Client: The site on this glyoxalase-like domain-containing protein mixes aromatic and other nonpolar side chains with charged ones, and much of it lies in loops. How does a binder cover the greasy parts without stranding polar groups away from water?

The target is: MARDVQITFDCADPAALAAFWAEALGYQVQEPPRGFDSWEQALDAFGVPPEKRNDASAVVDPEGSGPRLFFQRVPEGKQVKNRVHLDVRAAPGLAGDERMAALEAEAERLASHGARRLERHEPAPPLAGGHIVMADPEGNEFCLD

The starting minibinder, of 65 residues, is: SYPFEPEQKVKSITYEDGRMVIRFLILKAKGKFYLDTEGVLRQITKYEYDRLFKIAIPNLWNLPQ

Structure prediction before any mutation:
């Protein structure tokens, strides 16, 4: 049987980066533990000091099928190009100009949420459908395809 | 009951049989740091104190909703 995976981001601002990826994937920030109405209430009950309250975050697929994204705060900044990136399927079932128009629209929408465009790669049928390379608000590369 | 009044008392929690169970408590008092595991109190370094949050905070995100 295939194993599930979780994707983890080391980052400077877990809450902000989680909010971005929730927007990019149609995910939701993970709800607090059972018995709490908010993360603030939960963190108060567990005694978490203010300076530790943004040490982690997570976003989940509200449909329950996609992997959880977990975000953990680290002191180290990004130094070089990431060796792993996500491909966000932003134009399912589309090809050619219609595909690229959908990818461009999504790139613009995500730019309004703090992403940055890096590069556009044209379709080269039959081998390549075209894609747009982006950076998230912390500079992590990802693709719209 | 501790031999000091904690300025911070952080619970590291897990669920066992539908109940919250405290795995350990991370404490701070008057510039000193402590770990309470099942009632056994041990003074720890600031490095160990900060490192324990690497366990405690992710655990909160693994509790059942």
């Amino acid at each position: 049987m295939a194993r599930d995976v979780q994707i983890t981001f080391d980052c400077a601002d877990p809450a902000a980066l989680a909010a971005f990826w929730a927007e990019a994937l149609g995910y939701q920030v993970q709800e607090p533990p059972r018995g709490f109405d908010s993360w603030e209430q939960a963190l108060d009950a567990f005694g978490v000091p203010p300076e530790k309250r943004n040490d982690a975050s997570a976003v989940v697929d509200p449909e329950g099928s996609g992997p959880r994204l977990f975000f953990q705060r680290v002191p180290e900044g990004k130094q070089v190009k990431n060796r792993v990136h996500l491909d966000v399927r932003a134009a399912p079932g589309l090809a050619g100009d219609e595909r690229m128009a959908a990818l461009e629209a999504e790139a613009e929408r995500l730019a309004s949420h703090g992403a940055r465009r890096l590069e556009r790669h044209e379709p080269a049928p039959p081998l390549a459908g075209g894609h747009i390379v982006m950076a998230d608000p912390e500079g992590n590369e990802f693709c719209l395809d | 009951s501790y031999p000091f009044e904690p300025e911070q008392k952080v619970k590291s929690i897990t669920y066992e049989d539908g109940r919250m169970v405290i795995r350990f408590l991370i404490l701070k008092a008057k510039g000193k740091f402590y770990l309470d595991t099942e009632g056994v109190l041990r003074q720890i370094t600031k490095y160990e104190y900060d490192r324990l949050f690497k366990i405690a905070i992710p655990n909160l995100w693994n509790l059942p909703q």

Consultant: It has to match shapes while offering hydrogen-bond partners. This one approaches mainly through its first strand, its helix and the loop that follows. Every structure and binding outcome here is predicted, and none is measured.

Client: What does W61L do in the binder's helix?

Consultant: W61 rests against the target's Q30, W39, A56, S57, A58 and F70, and its backbone hydrogen-bonds to target Q30 and R68. The mutant ranks far worse than the start, our current lead, and cannot be placed reliably. Leucine is probably too small to cover the surface that the broad indole ring spans.

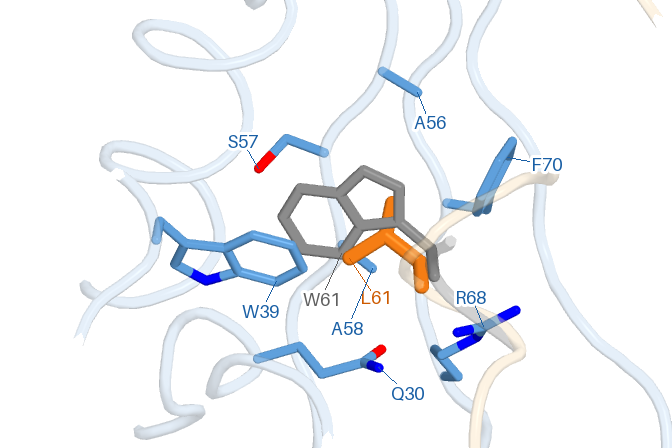
W61L near target W39, R68 and F70, with the old side chain gray, the new one orange and target residues blue. These views use one predicted model apiece and draw its polar contacts as dashes; the text follows the consensus of the predictions, so the two can differ.

Client: And K9M, in the first strand?

Consultant: K9 only grazes the target's F46 and G47. The predicted effect is negative. Methionine grazes the same residues, but binder D50 loses its salt bridge to target K52, while binder I57 and P58 lose contact with target D55 and F70, respectively. Removing the charge may shift how the helix sits.

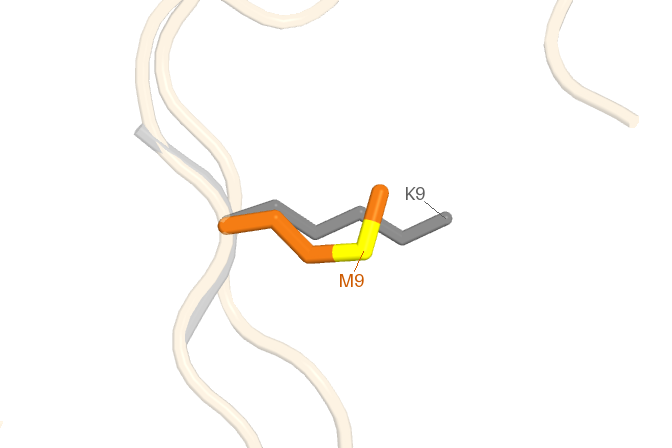
K9M, with no target residue close enough to draw.

Client: What about K9Q, which is polar but uncharged?

Consultant: It replaces the same lysine at the edge of target F46 and G47. By the model, this mutant is far less likely to bind, and no dependable arrangement emerges. Both replacements remove a positive charge, which may matter, though the light local contacts do not explain the losses.

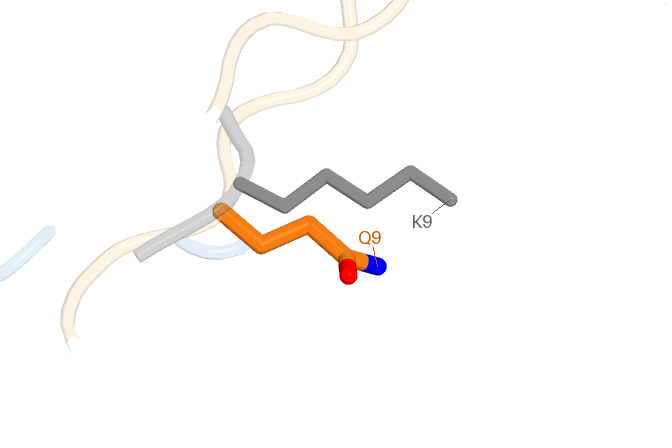
K9Q, with no target residue within drawing range.

Client: How does I57T fare in the helix?

Consultant: I57 lies against target V48 and D55. The edit is expected to reduce affinity sharply, and the binder's position becomes uncertain. Threonine keeps the branching but is shorter and carries a hydroxyl, which plausibly makes it a poor partner for the target's valine.

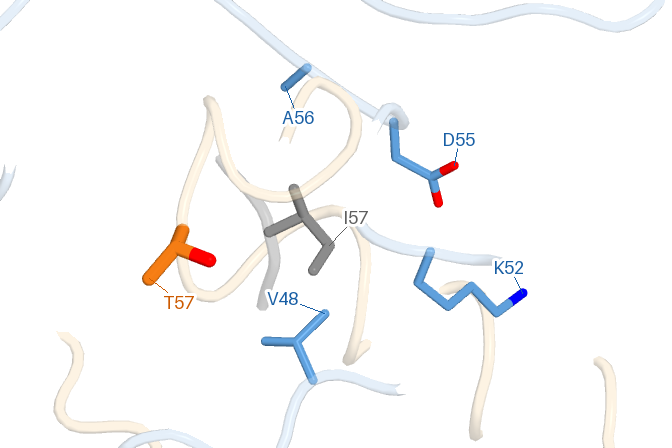
I57T beside target V48, K52, D55 and A56.

Client: Suppose L60V and P64Q come together.

Consultant: L60, in the helix, touches target F46, and P64, in the following loop, shares a backbone hydrogen bond with target R34. The pair ranks far worse, with no trustworthy complex. Valine has less reach, and glutamine frees a backbone that proline restrains, but neither edit can be singled out.

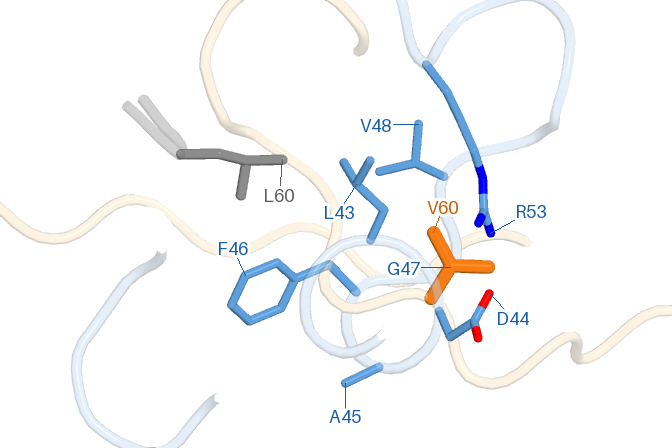
L60V near target L43, F46 and V48.

Client: What happens with F53G?

Consultant: F53, on the helix, leans on the target's P49 and K52. The predicted effect is strongly negative, and the docking is unresolved. Glycine removes the side chain and tends to destabilize helices, so both packing and helix shape may suffer.

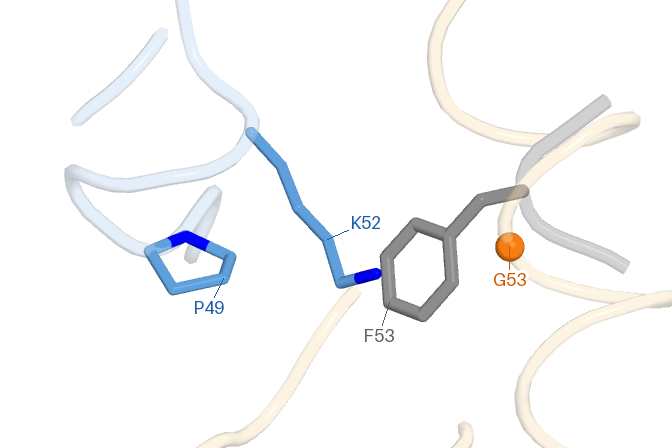
F53G beside target P49 and K52.

Client: And W61S?

Consultant: This replaces the tryptophan spread across target Q30, W39, A56 to A58 and F70. The mutant ranks far worse and finds no convincing placement. Since neither nonpolar leucine nor small, polar serine substitutes, the large flat ring is probably what counts.

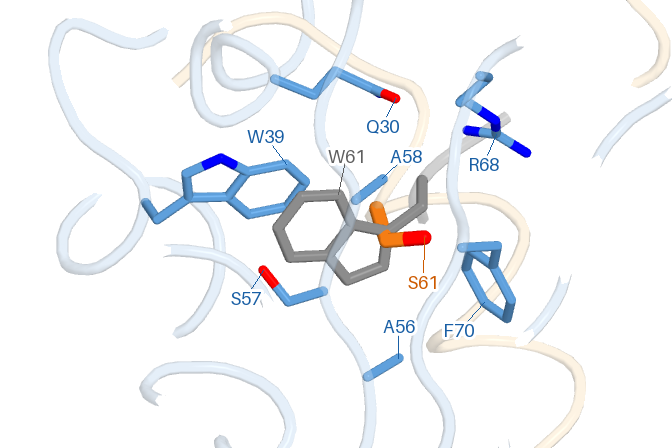
W61S among target Q30, W39, A56, S57, A58, R68 and F70.

Client: How about Q8K with F53V?

Consultant: Q8, in the first strand, touches target P49, while F53 meets both P49 and K52. The model makes binding far less likely and leaves the new contacts undetermined. Short, beta-branched valine may suit this helix position poorly, although this mutant does not separate that from the added charge.

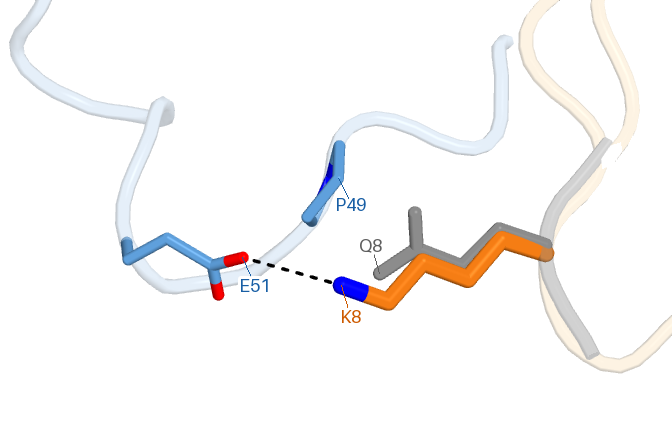
Q8K beside target P49 and E51.

Client: What do E7K and T14I do together?

Consultant: Both sit in the first strand, where neither original residue keeps steady contact with the target. The mutant ranks far worse, without a reliable bound geometry. The contacts offer no explanation, and either edit could be responsible.

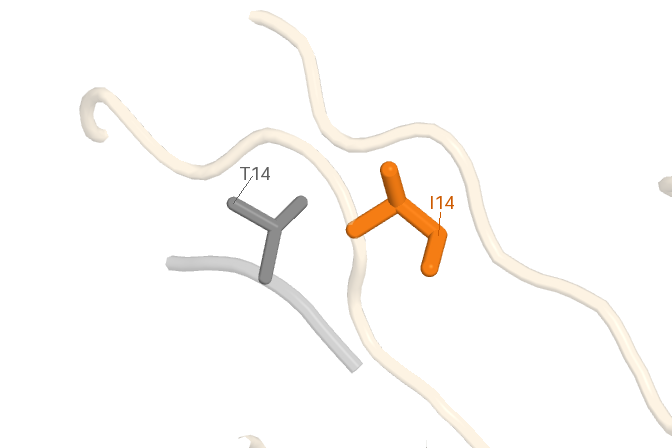
T14I, with no target residue near enough to show.

Client: What does F53L give?

Consultant: Again the ring lying on target P49 and K52 is replaced. The ranking is about unchanged, so the start remains the current lead. Leucine only brushes K52, and the binder loses its D50 salt bridge and the contact of I57 with target D55. However, binder V10 now reaches target P49 and I57 reaches target K52, which may compensate.

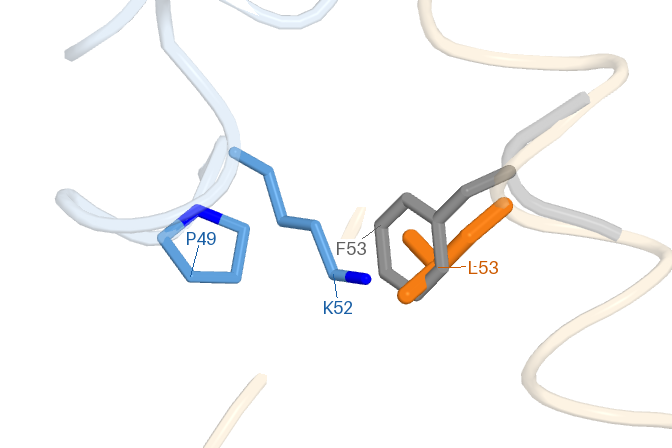
F53L next to target P49 and K52.

Client: And F53M?

Consultant: The same contacts with target P49 and K52 are at stake. This mutant ranks better and becomes the current lead. Methionine keeps both, although the binder's D50 salt bridge goes, as does the packing of P58 against target F70. A long, flexible, helix-friendly chain may settle here more easily than a rigid ring, while reaching farther than leucine, valine or glycine.

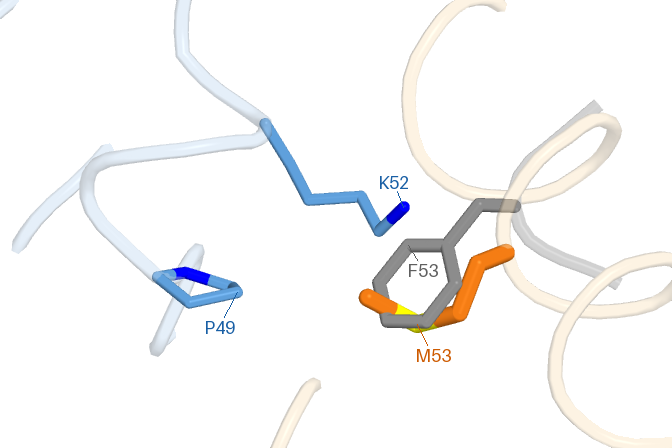
F53M next to target P49 and K52.

Client: With M53 carried forward, what about K11I plus L60I?

Consultant: In the current lead, strand residue K11 hydrogen-bonds to the backbone of target A45, and meets target F46 through both packing and a backbone hydrogen bond. L60 also touches F46. The predicted effect is neutral, and the pair is not kept. I11 loses the A45 bond but retains the F46 interactions, while I60 adds target W39. The gain and loss may cancel.

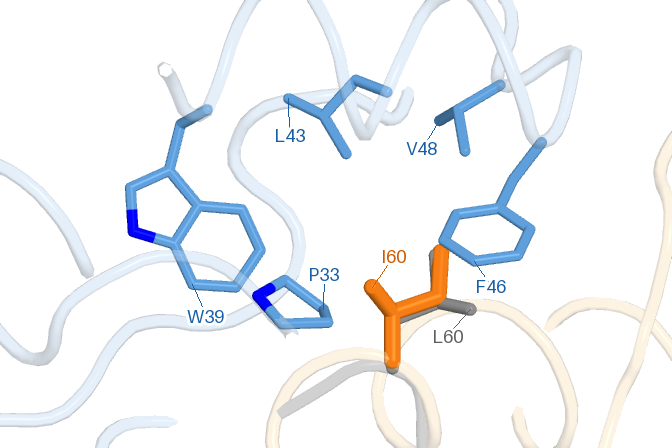
L60I among target P33, W39, L43, F46 and V48.

Client: What does E7K do alone?

Consultant: E7 has no lasting contact with the target. The edit is expected to reduce affinity greatly. Lysine makes no steady contact either, so the interface does not explain it; reversing the charge might disturb the binder's fold or longer-range electrostatics. E7K could thus account for the earlier result with T14I, though that does not clear T14I.

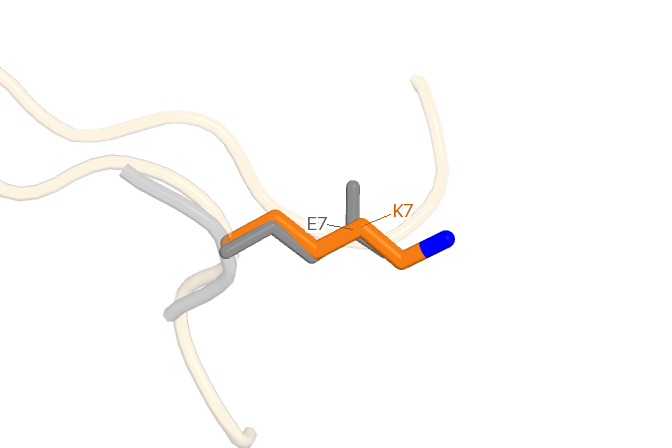
E7K, with no target residue close enough to draw.

Client: How do Y15W and M20Y fare?

Consultant: In the current lead, Y15 on the first strand hydrogen-bonds to target R34, and M20 on the second touches target P33. The mutant ranks far worse and has no well-defined docking. Losing the Y15 hydroxyl or crowding the target's loop with larger rings could each contribute.

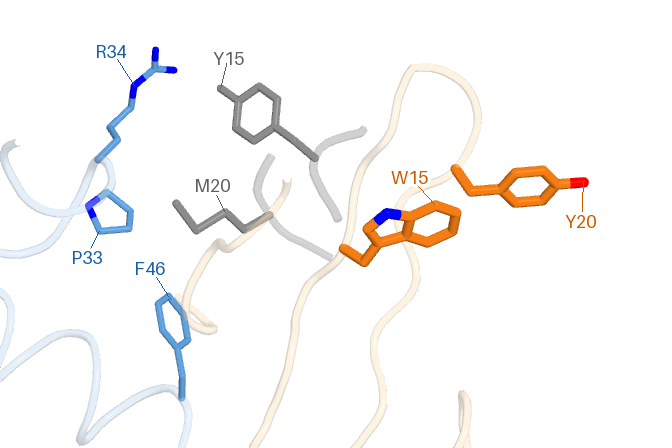
Y15W and M20Y near target P33, R34 and F46.

Client: And L63V, in the loop after the helix?

Consultant: L63 nestles against target P33 and F46. Binding is far less likely, by the model, and the complex is too uncertain to read. Valine is a carbon shorter and probably cannot bridge those nonpolar surfaces.

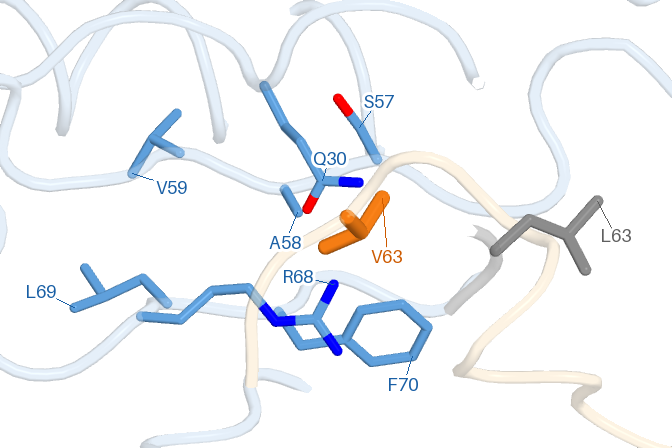
L63V with target Q30, A58, R68 and F70.

Client: What about P58I, within the helix?

Consultant: P58 only skims target A56 and F70 in the current lead. The edit is expected to enhance affinity, and it joins M53. Isoleucine presses against F70, and binder L60 gains target W39, while binder K11 loses its bond to target A45 and its packing with target F46. The likely benefit is more nonpolar surface against the ring, perhaps helped by restoring the backbone NH that proline lacks.

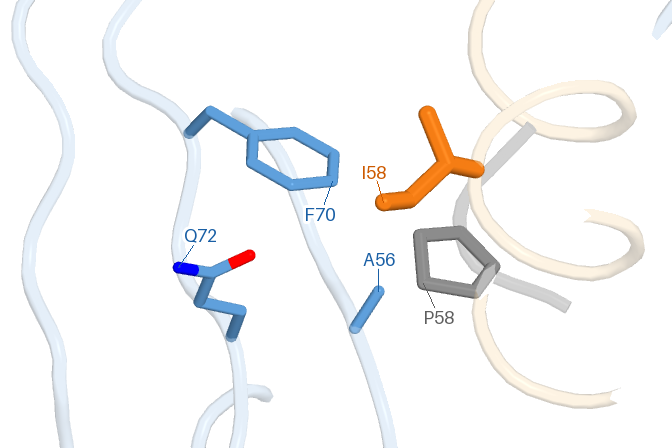
P58I beside target A56, F70 and Q72.

Client: What happens with P6I and K30D?

Consultant: These are binder loop positions with no persistent target contact. The predicted effect is positive, so both enter the current lead. Neither new residue engages the target steadily; elsewhere, binder K11 regains its packing with target F46 and binder Q8 eases off target P49. The effect is presumably indirect, and neither edit can take the credit alone.

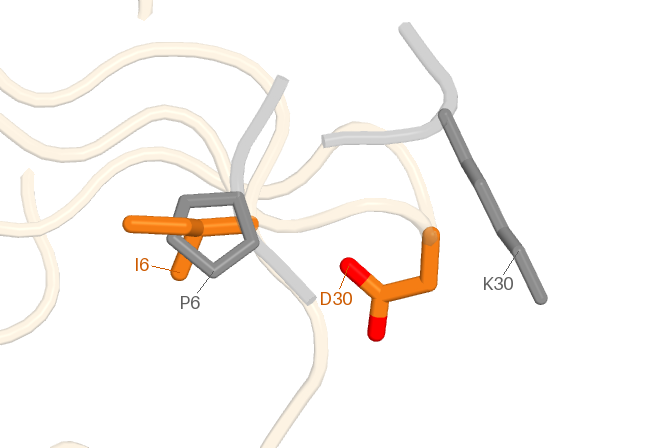
P6I and K30D, with no target residue within drawing range.

Client: And Q8K by itself?

Consultant: Q8 now just brushes target P49 and E51. The mutant ranks about level with the current lead and is not kept. Lysine makes no stable contact, despite the nearby glutamate. This points toward F53V as the trouble in the earlier pair, although the surrounding sequence differs.

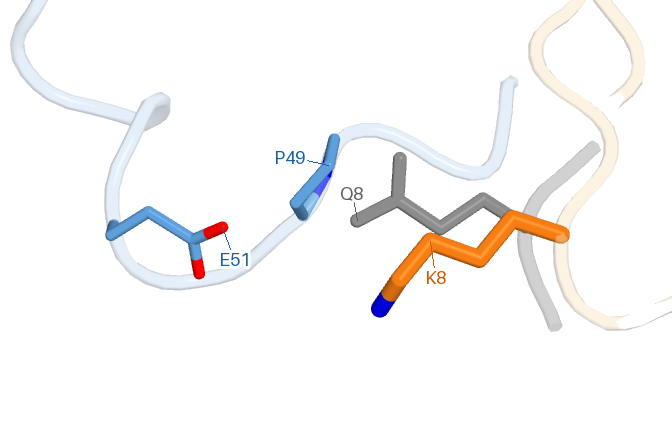
Q8K near target P49 and E51.

Client: Which design is best overall?

Consultant: The one carrying P6I, K30D, F53M and P58I. It ranks far better than the start, and its interface is predicted with confidence.

Its sequence is: SYPFEIEQKVKSITYEDGRMVIRFLILKADGKFYLDTEGVLRQITKYEYDRLMKIAIINLWNLPQ

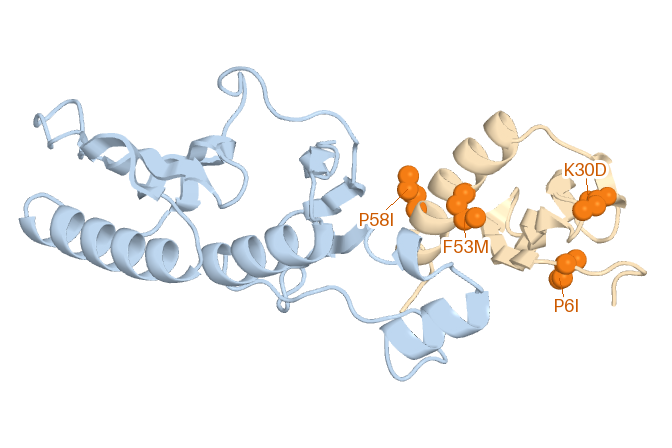
The whole final complex, with the target pale blue, the binder pale orange and side chains that differ from the start as orange spheres.

Client: So what does this target want from a binder?

Consultant: The predictions favor a nonpolar helix face built around binder W61, whose large ring covers the target around W39, A56 to A58 and F70. Alongside it, they favor flexible M53 against target P49 and K52, I57 against target V48, and I58 against target F70. Binder I13, L60 and L63 supply aliphatic side chains around target F46. Hydrogen bonds complete the interface, linking the backbone of binder K11 to target F46, the backbones of binder P64 and Q65 to target R34, and binder N62 to target R68. The binder's D50 salt bridge appears dispensable.

On the binder, the predictions argue against shrinking W61 or L63, putting threonine at 57, or using glycine, and probably valine, at 53. They also disfavor L60V with P64Q and Y15W with M20Y, as pairs. They favor keeping E7 and K9 and adopting I6 and D30 together, even though those residues make little or no contact with the target.